A tyrosine on one strand of the target, a phage tail tube protein from Shewanella, lies beneath the heavy chain of the starting antibody Fv. Around it spreads a site of strands, loops and short helical stretches, where hydrophobic side chains mingle with charged ones. Every structure described here is predicted, and every change in binding comes from a computational assessment of those structures, with nothing measured.

The target sequence is: MKSIGEAAIRYNGKQWKTIDNGATLDPGGSERPEQKGAGRVWGFTETTVAPTIEIKIKADADVDIIDLRDIVDATIEFDGRNGQRWMLVNAWTASPPKLDGGVISLTMKAYDCVRV

The starting antibody is: VH: EVQLQQSGPELVQPGASVKISCKTSGYTFEDDIMHWVKQSHGKSLEWIGGISPKKGKASYKQSFKDKATLTVDKSSSTAYMELNSLTSEDSAVYYCATTNFDYWGQGTLVTVSA VL: DILLTQSPAILSVSPGERVSFSCRASQSVTLLLHWFQQRINGSPRLLIEYASRLLSGIPSRFSGSGSGTDFTLTINSVESEDIADYYCQQTYDNRRTFGSGTKLEIK

Residues are numbered sequentially along each chain, without an antibody numbering scheme. Antibody residues are marked heavy or light, and the rest belong to the target.

The tyrosine is Tyr111. At the start, heavy Asp31 makes a backbone hydrogen bond with it, and heavy Thr99 rests against it and Asn90. Heavy CDR-H2 covers Val72, while light CDR-L1 lies over Met87, Val89 and Val116. In CDR-L3, light Tyr92 hydrogen-bonds to Glu77 and light Arg96 forms a salt bridge with Asp73. Each variant is made from, and compared with, the best design so far, called the reference.

The first variant combines heavy D31E with light R96K, and predicted binding is essentially unchanged. Both substitutions preserve charge. Heavy Glu31 keeps the backbone hydrogen bond to Tyr111, and light Lys96 still pairs with Asp73. Heavy Ile33 gains contact with Val72 and heavy Lys55 bonds to the backbone of Arg69, but without net benefit, so the starting design remains the reference.

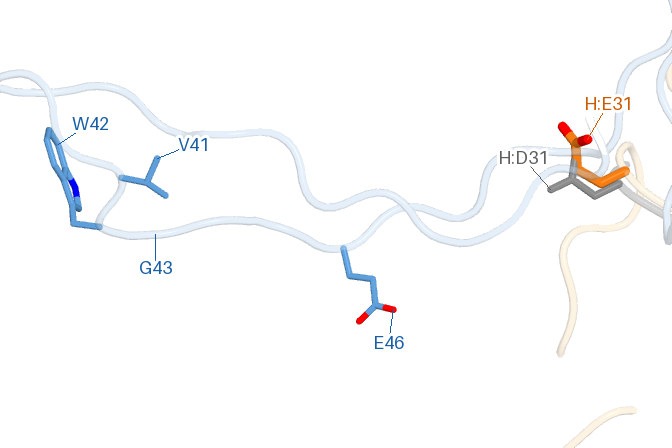
Heavy D31E near Val41, Trp42 and Glu46, with the old side chain in gray, the new one in orange and target residues in blue. The close-ups each come from a single predicted structure, whose polar contacts are dashed; only those that persist from model to model count as bonds in the text.

Heavy D32N, in CDR-H1, is predicted to strengthen binding. The aspartate only grazes Tyr111, whereas the asparagine settles against Val41, and heavy Tyr103 also comes to rest on Arg40. The two side chains are nearly the same shape, so a likely explanation is that a neutral amide is easier than a carboxylate to place beside a hydrophobic valine. This variant becomes the reference.

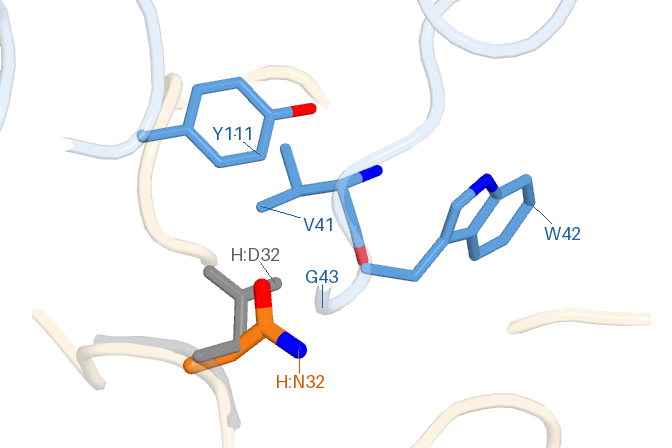
Heavy D32N with Val41, Trp42 and Tyr111 of the target.

With light T30S, in CDR-L1, predicted binding is weaker. Threonine lies against Val116, but serine, which lacks its methyl group, hardly reaches it. The contact between heavy Tyr103 and Arg40 also disappears. The methyl probably supplies useful nonpolar contact with the valine, and the threonine is kept.

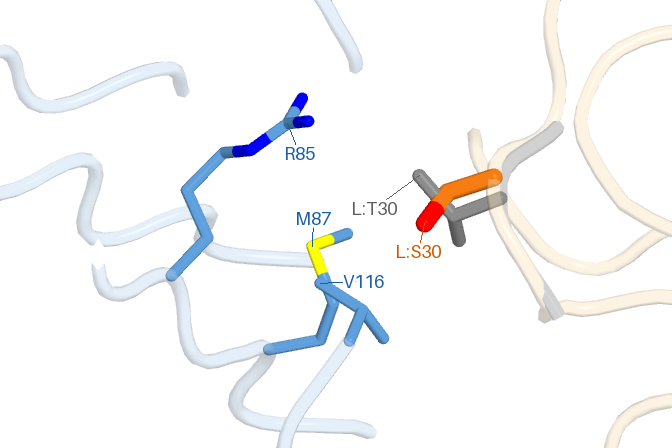
Light T30S with Arg85, Met87 and Val116 of the target.

Pairing heavy N100Y with light L32Y is predicted to weaken binding greatly. The model no longer places the antibody with any confidence, so there are no new contacts to read. In the reference, heavy Asn100 in CDR-H3 just brushes Tyr111, and light Leu32 in CDR-L1 sits on Met87 and Val89. Either aromatic ring could be too bulky for its place, but this variant cannot tell us which, and both are dropped.

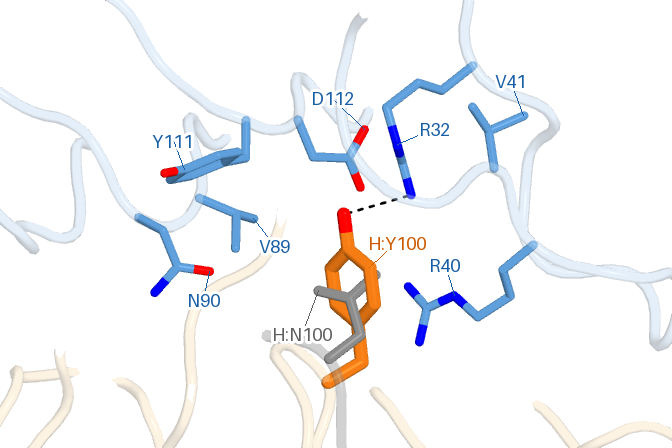
Heavy N100Y with Arg40, Asn90, Tyr111 and Asp112 of the target.

Predicted binding is stronger with light T91I, in CDR-L3. The hydrogen bond to Thr75 survives, as a backbone bond can when a side chain changes. The contacts that differ lie elsewhere: light Tyr50 now touches and hydrogen-bonds to Asp112, and light Glu49 forms a salt bridge with Arg40. Meanwhile heavy Lys57 loses its packing against Asp70, and heavy Tyr103 leaves Arg40. Isoleucine keeps the branched shape of threonine without the hydroxyl and may help seat the light chain differently, though its own contacts do not explain the gain. Light T91I joins heavy D32N in the reference.

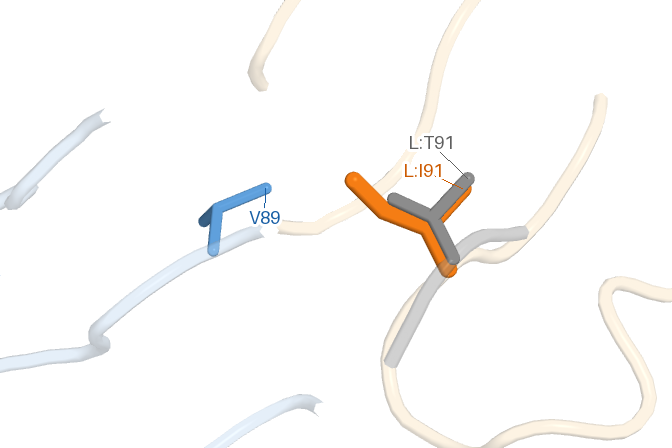
Light T91I beside Val89 of the target.

Light L31F, in CDR-L1, is predicted to weaken binding. Leucine rests on Val116, and phenylalanine extends across Met87, Val114 and Arg115 as well. However, light Thr30 loses Val116, light Tyr50 no longer packs against Asp112, and a salt bridge from light Arg53 to Asp112 breaks. The ring seems to win its space at the expense of its neighbors, which shows why a substitution has to be judged across the whole interface. Leucine stays.

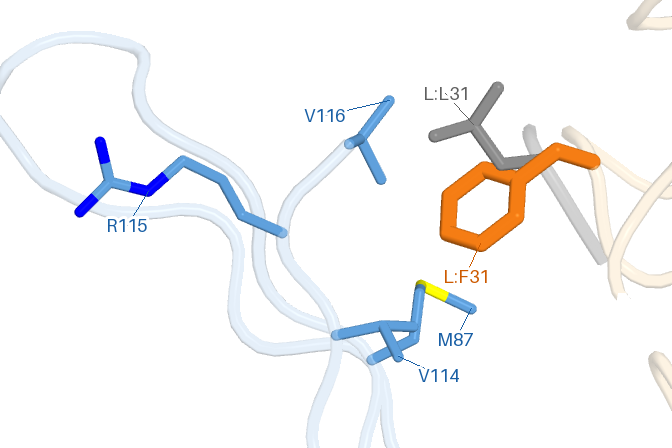
Light L31F with Met87, Val114, Arg115 and Val116 of the target.

Light R53M, in CDR-L2, leaves predicted binding about where it is. The arginine forms a salt bridge with Asp112 but also sits near the like charge of Arg40, and methionine makes no lasting contact with the target. Removing an attraction and a repulsion together may simply cancel out. The reference is unchanged.

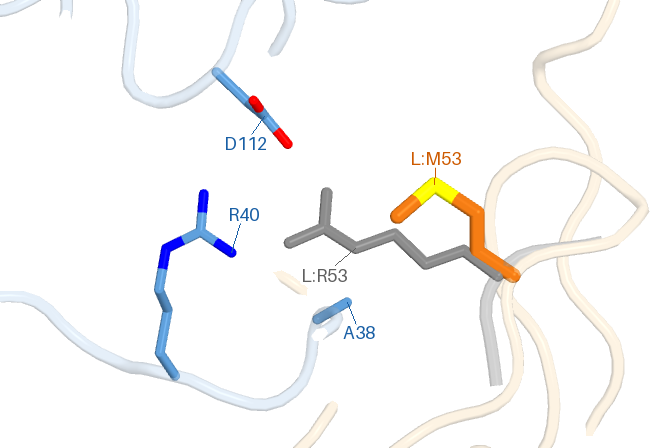
Light R53M with Ala38, Arg40 and Asp112 of the target.

When heavy S59N accompanies light L31F, predicted binding is weaker. In CDR-H2, heavy Ser59 skims Asp73, and the asparagine does little more, skimming Val72 too. The phenylalanine spreads over Met87, Val114 and Val116, and light Thr30 again loses Val116. Heavy Lys55 gains a hydrogen bond to the backbone of Arg69, which is not enough to compensate. Since light L31F gives a similar result alone, it is the likelier cause. Neither substitution is kept.

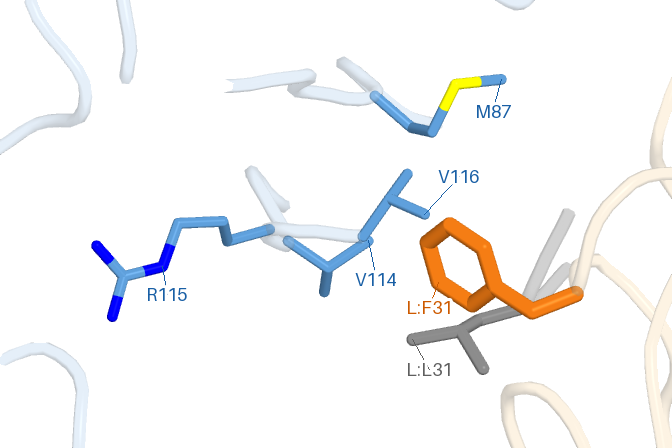
Light L31F, here made alongside heavy S59N, with Met87, Val114 and Val116 of the target.

The framework substitution light E49Q makes no appreciable difference to predicted binding. Glutamate forms a salt bridge with Arg40, while the neutral glutamine has no consistent target contact. An exposed ion pair often gains little over the same charges surrounded by water, which may be the case here. The reference keeps its glutamate.

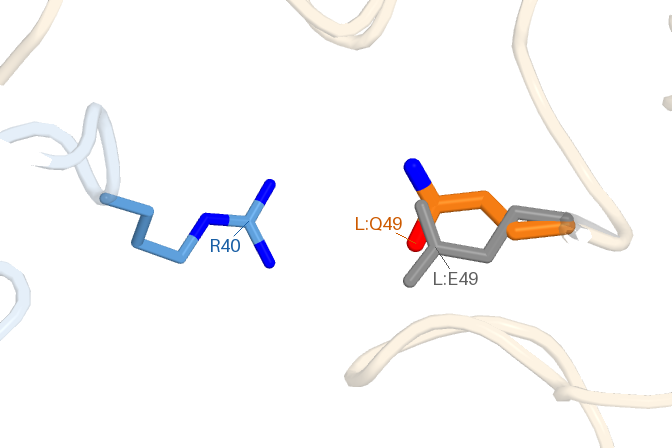
Light E49Q beside Arg40 of the target.

Heavy K54I together with light R53Q is predicted to strengthen binding. Heavy Lys54, in CDR-H2, has no settled partner, but isoleucine lies against Trp92, whose broad ring suits a hydrophobic side chain. Nearby, heavy Lys55 bonds to the backbone of Arg69 and heavy Lys57 returns to Asp70, although heavy Ser52 leaves Val72. Light Gln53 gives up both the Asp112 salt bridge and the repulsion from Arg40. The neutral result for light R53M hints that the isoleucine matters more, but neither substitution is tested alone. Both pass into the new reference.

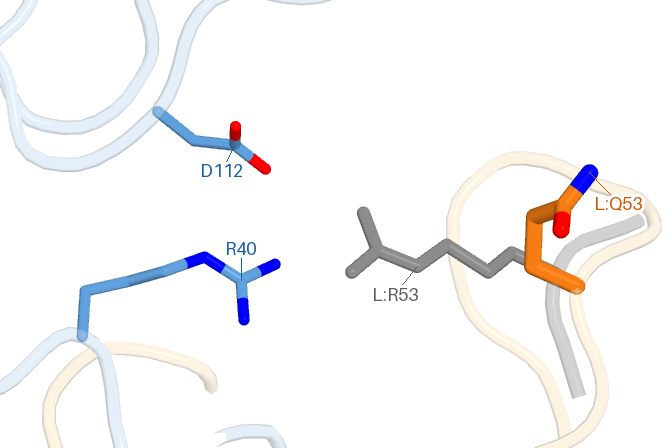
Light R53Q, made alongside heavy K54I, with Arg40 and Asp112 of the target.

Predicted binding is far weaker with heavy A58W and light Y50M, and no reliable complex emerges. In the reference, heavy Ala58 in CDR-H2 only grazes Val72, whereas light Tyr50 in CDR-L2 covers Val89, Asp112 and Val114 and hydrogen-bonds to the aspartate. Methionine offers neither the flat ring nor the hydroxyl, and tryptophan needs much more room than alanine. Either could be responsible, and both are discarded.

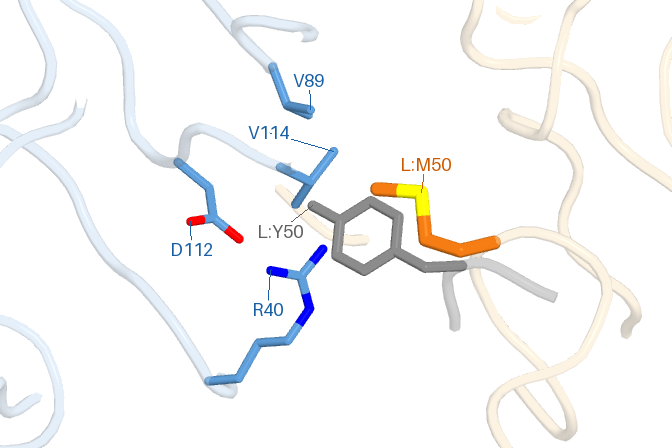
Light Y50M, made alongside heavy A58W, with Val89, Asp112 and Val114 of the target.

Heavy I33L, in CDR-H1, has little effect on predicted binding. Leucine touches Asp73, Asn90 and Tyr111 just as isoleucine does, and heavy Ser52 regains Val72. The position apparently accepts either branching pattern in an aliphatic side chain of this size. The reference retains isoleucine.

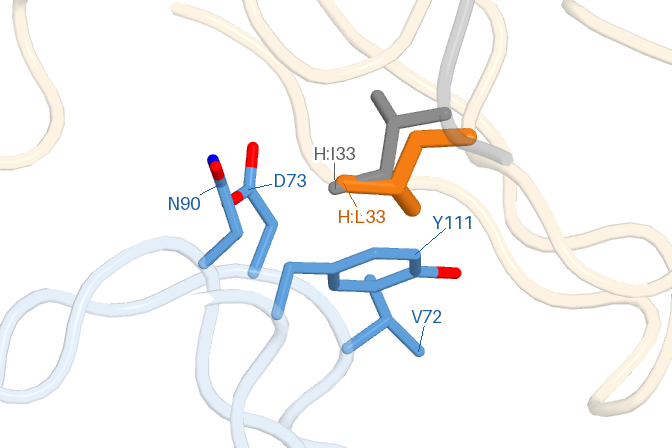
Heavy I33L with Asp73, Asn90 and Tyr111 of the target.

The combination of heavy T28D and light N94L is predicted to weaken binding sharply. Heavy Thr28, in CDR-H1, lightly touches Trp42, and the aspartate loses even that. In CDR-L3, light Asn94 rests on Asn12, and the leucine reaches Tyr11 and Asp73 as well, while neighboring light Asp93 loses Asn12. Heavy Ser52 regains Val72. A nonpolar group may be a poor neighbor for the Asp73 carboxylate, but the contacts do not clearly explain so large a drop or assign it to one substitution. The pair is set aside.

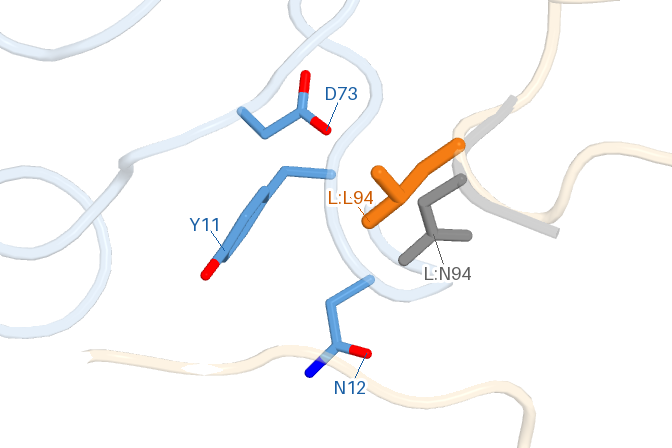
Light N94L, made alongside heavy T28D, with Tyr11, Asn12 and Asp73 of the target.

For heavy D31S with heavy N100E, predicted binding is much weaker. Serine preserves the backbone hydrogen bond to Tyr111. Heavy Asn100 by now lies against Arg40, and the glutamate does too, but it also brings a negative charge close to Asp112. Light Tyr50 loses its packing on that aspartate, heavy Ile33 leaves Asn90, and heavy Lys55 loses its bond to Arg69. Repulsion from Asp112 is a plausible cause, although the serine cannot be cleared. The reference stands.

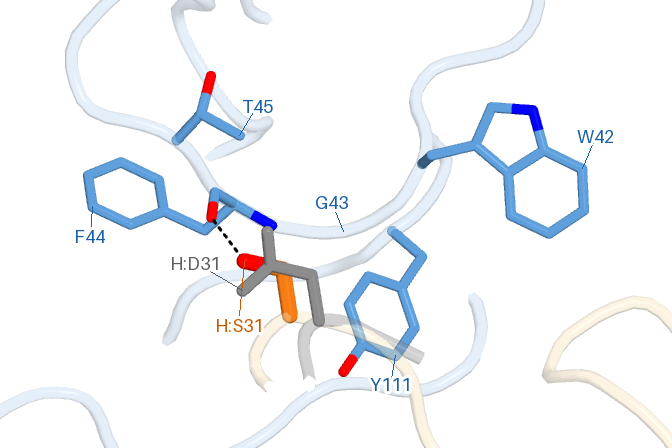
Heavy D31S, made alongside heavy N100E, with Trp42, Gly43 and Tyr111 of the target.

Heavy T99L, in CDR-H3, is predicted to weaken binding. Leucine meets Asn90 and Tyr111 as threonine does, and heavy Asp102 gains a salt bridge with Arg40. Yet heavy Ile33 loses Asn90, and the bond from heavy Lys55 to the backbone of Arg69 is gone. The larger side chain may crowd a spot that it shares with heavy Ile33, so threonine remains.

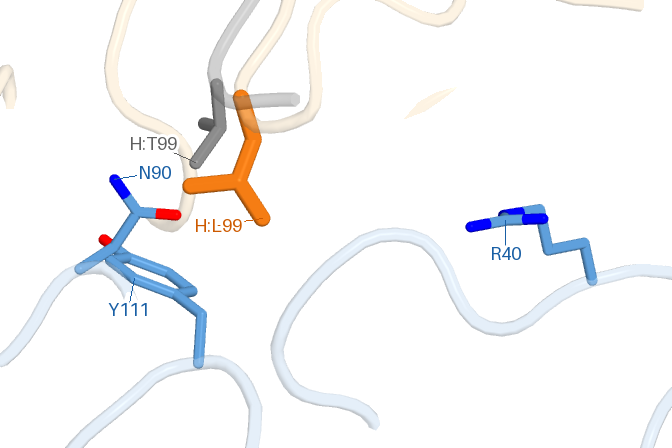
Heavy T99L with Arg40, Asn90 and Tyr111 of the target.

With heavy Y103E and light Y92E, predicted binding is very much weaker, and the model cannot settle on a binding arrangement. In the reference, heavy Tyr103 in CDR-H3 only brushes Ala38 and Gly39. Light Tyr92 is more involved, lying on Gly13 and Met87 and hydrogen-bonding to Glu77. A glutamate there would remove the ring and could face the like charge of Glu77. That makes it the stronger suspect, though the pairing prevents a verdict, and both tyrosines stay.

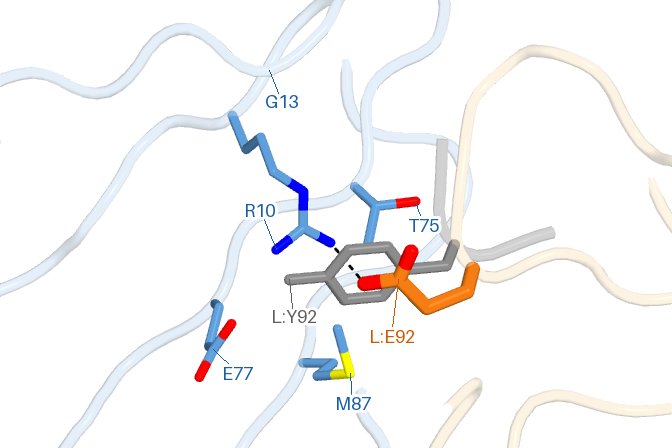
Light Y92E, made alongside heavy Y103E, with Gly13, Glu77 and Met87 of the target.

Light L32R is predicted to weaken binding severely, and it yields no trustworthy complex. The leucine it replaces rests on Met87, in a hydrophobic patch where a long, charged side chain would probably be hard to accommodate. Together with the earlier variant containing light L32Y, this suggests a place suited to a nonpolar side chain of modest size. Leucine is retained.

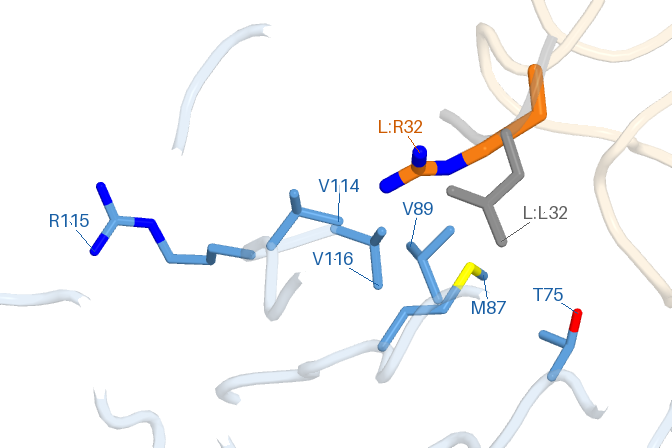
Light L32R with Met87, Val89 and Val114 of the target.

The best design overall is the reference carrying heavy D32N, heavy K54I, light R53Q and light T91I. Its predicted binding is much stronger than that of the start, and its modelled interface is of moderate confidence.

Its sequence is: VH: EVQLQQSGPELVQPGASVKISCKTSGYTFEDNIMHWVKQSHGKSLEWIGGISPIKGKASYKQSFKDKATLTVDKSSSTAYMELNSLTSEDSAVYYCATTNFDYWGQGTLVTVSA VL: DILLTQSPAILSVSPGERVSFSCRASQSVTLLLHWFQQRINGSPRLLIEYASQLLSGIPSRFSGSGSGTDFTLTINSVESEDIADYYCQQIYDNRRTFGSGTKLEIK

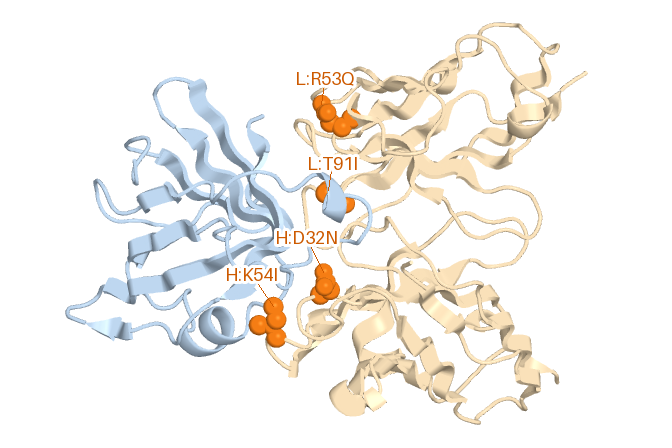
The whole final complex, with the target in pale blue, the antibody in pale orange and the side chains that differ from the start as orange spheres.

On the heavy chain, the predictions favor a neutral amide at position 32 beside Val41, isoleucine or leucine at 33, and a compact threonine at 99 against Asn90 and Tyr111. A hydrophobic residue at heavy 54 appears to suit Trp92, though that evidence comes from a paired substitution. Heavy Lys55 and Lys57 cover Val72 in the final model, but neither is varied.

On the light chain, they favor threonine at 30 and leucines at 31 and 32 over Val116 and Met87, along with isoleucine at 91. Light Tyr50 and Tyr92 look worth preserving, since each combines ring packing with a hydrogen bond to a carboxylate, Asp112 and Glu77 respectively, although each is replaced only as part of a pair. Either arginine or lysine at light 96 can pair with Asp73, while the salt bridges from light 49 and 53 each seem dispensable.

The predictions argue against trimming light 30 to serine, adding bulk at light 31 or heavy 99, and putting arginine at light 32. More tentatively, they argue against new negative charge near Asp112 or Glu77. What this target appears to want is close-fitting, mostly neutral side chains that leave their neighbors' contacts intact.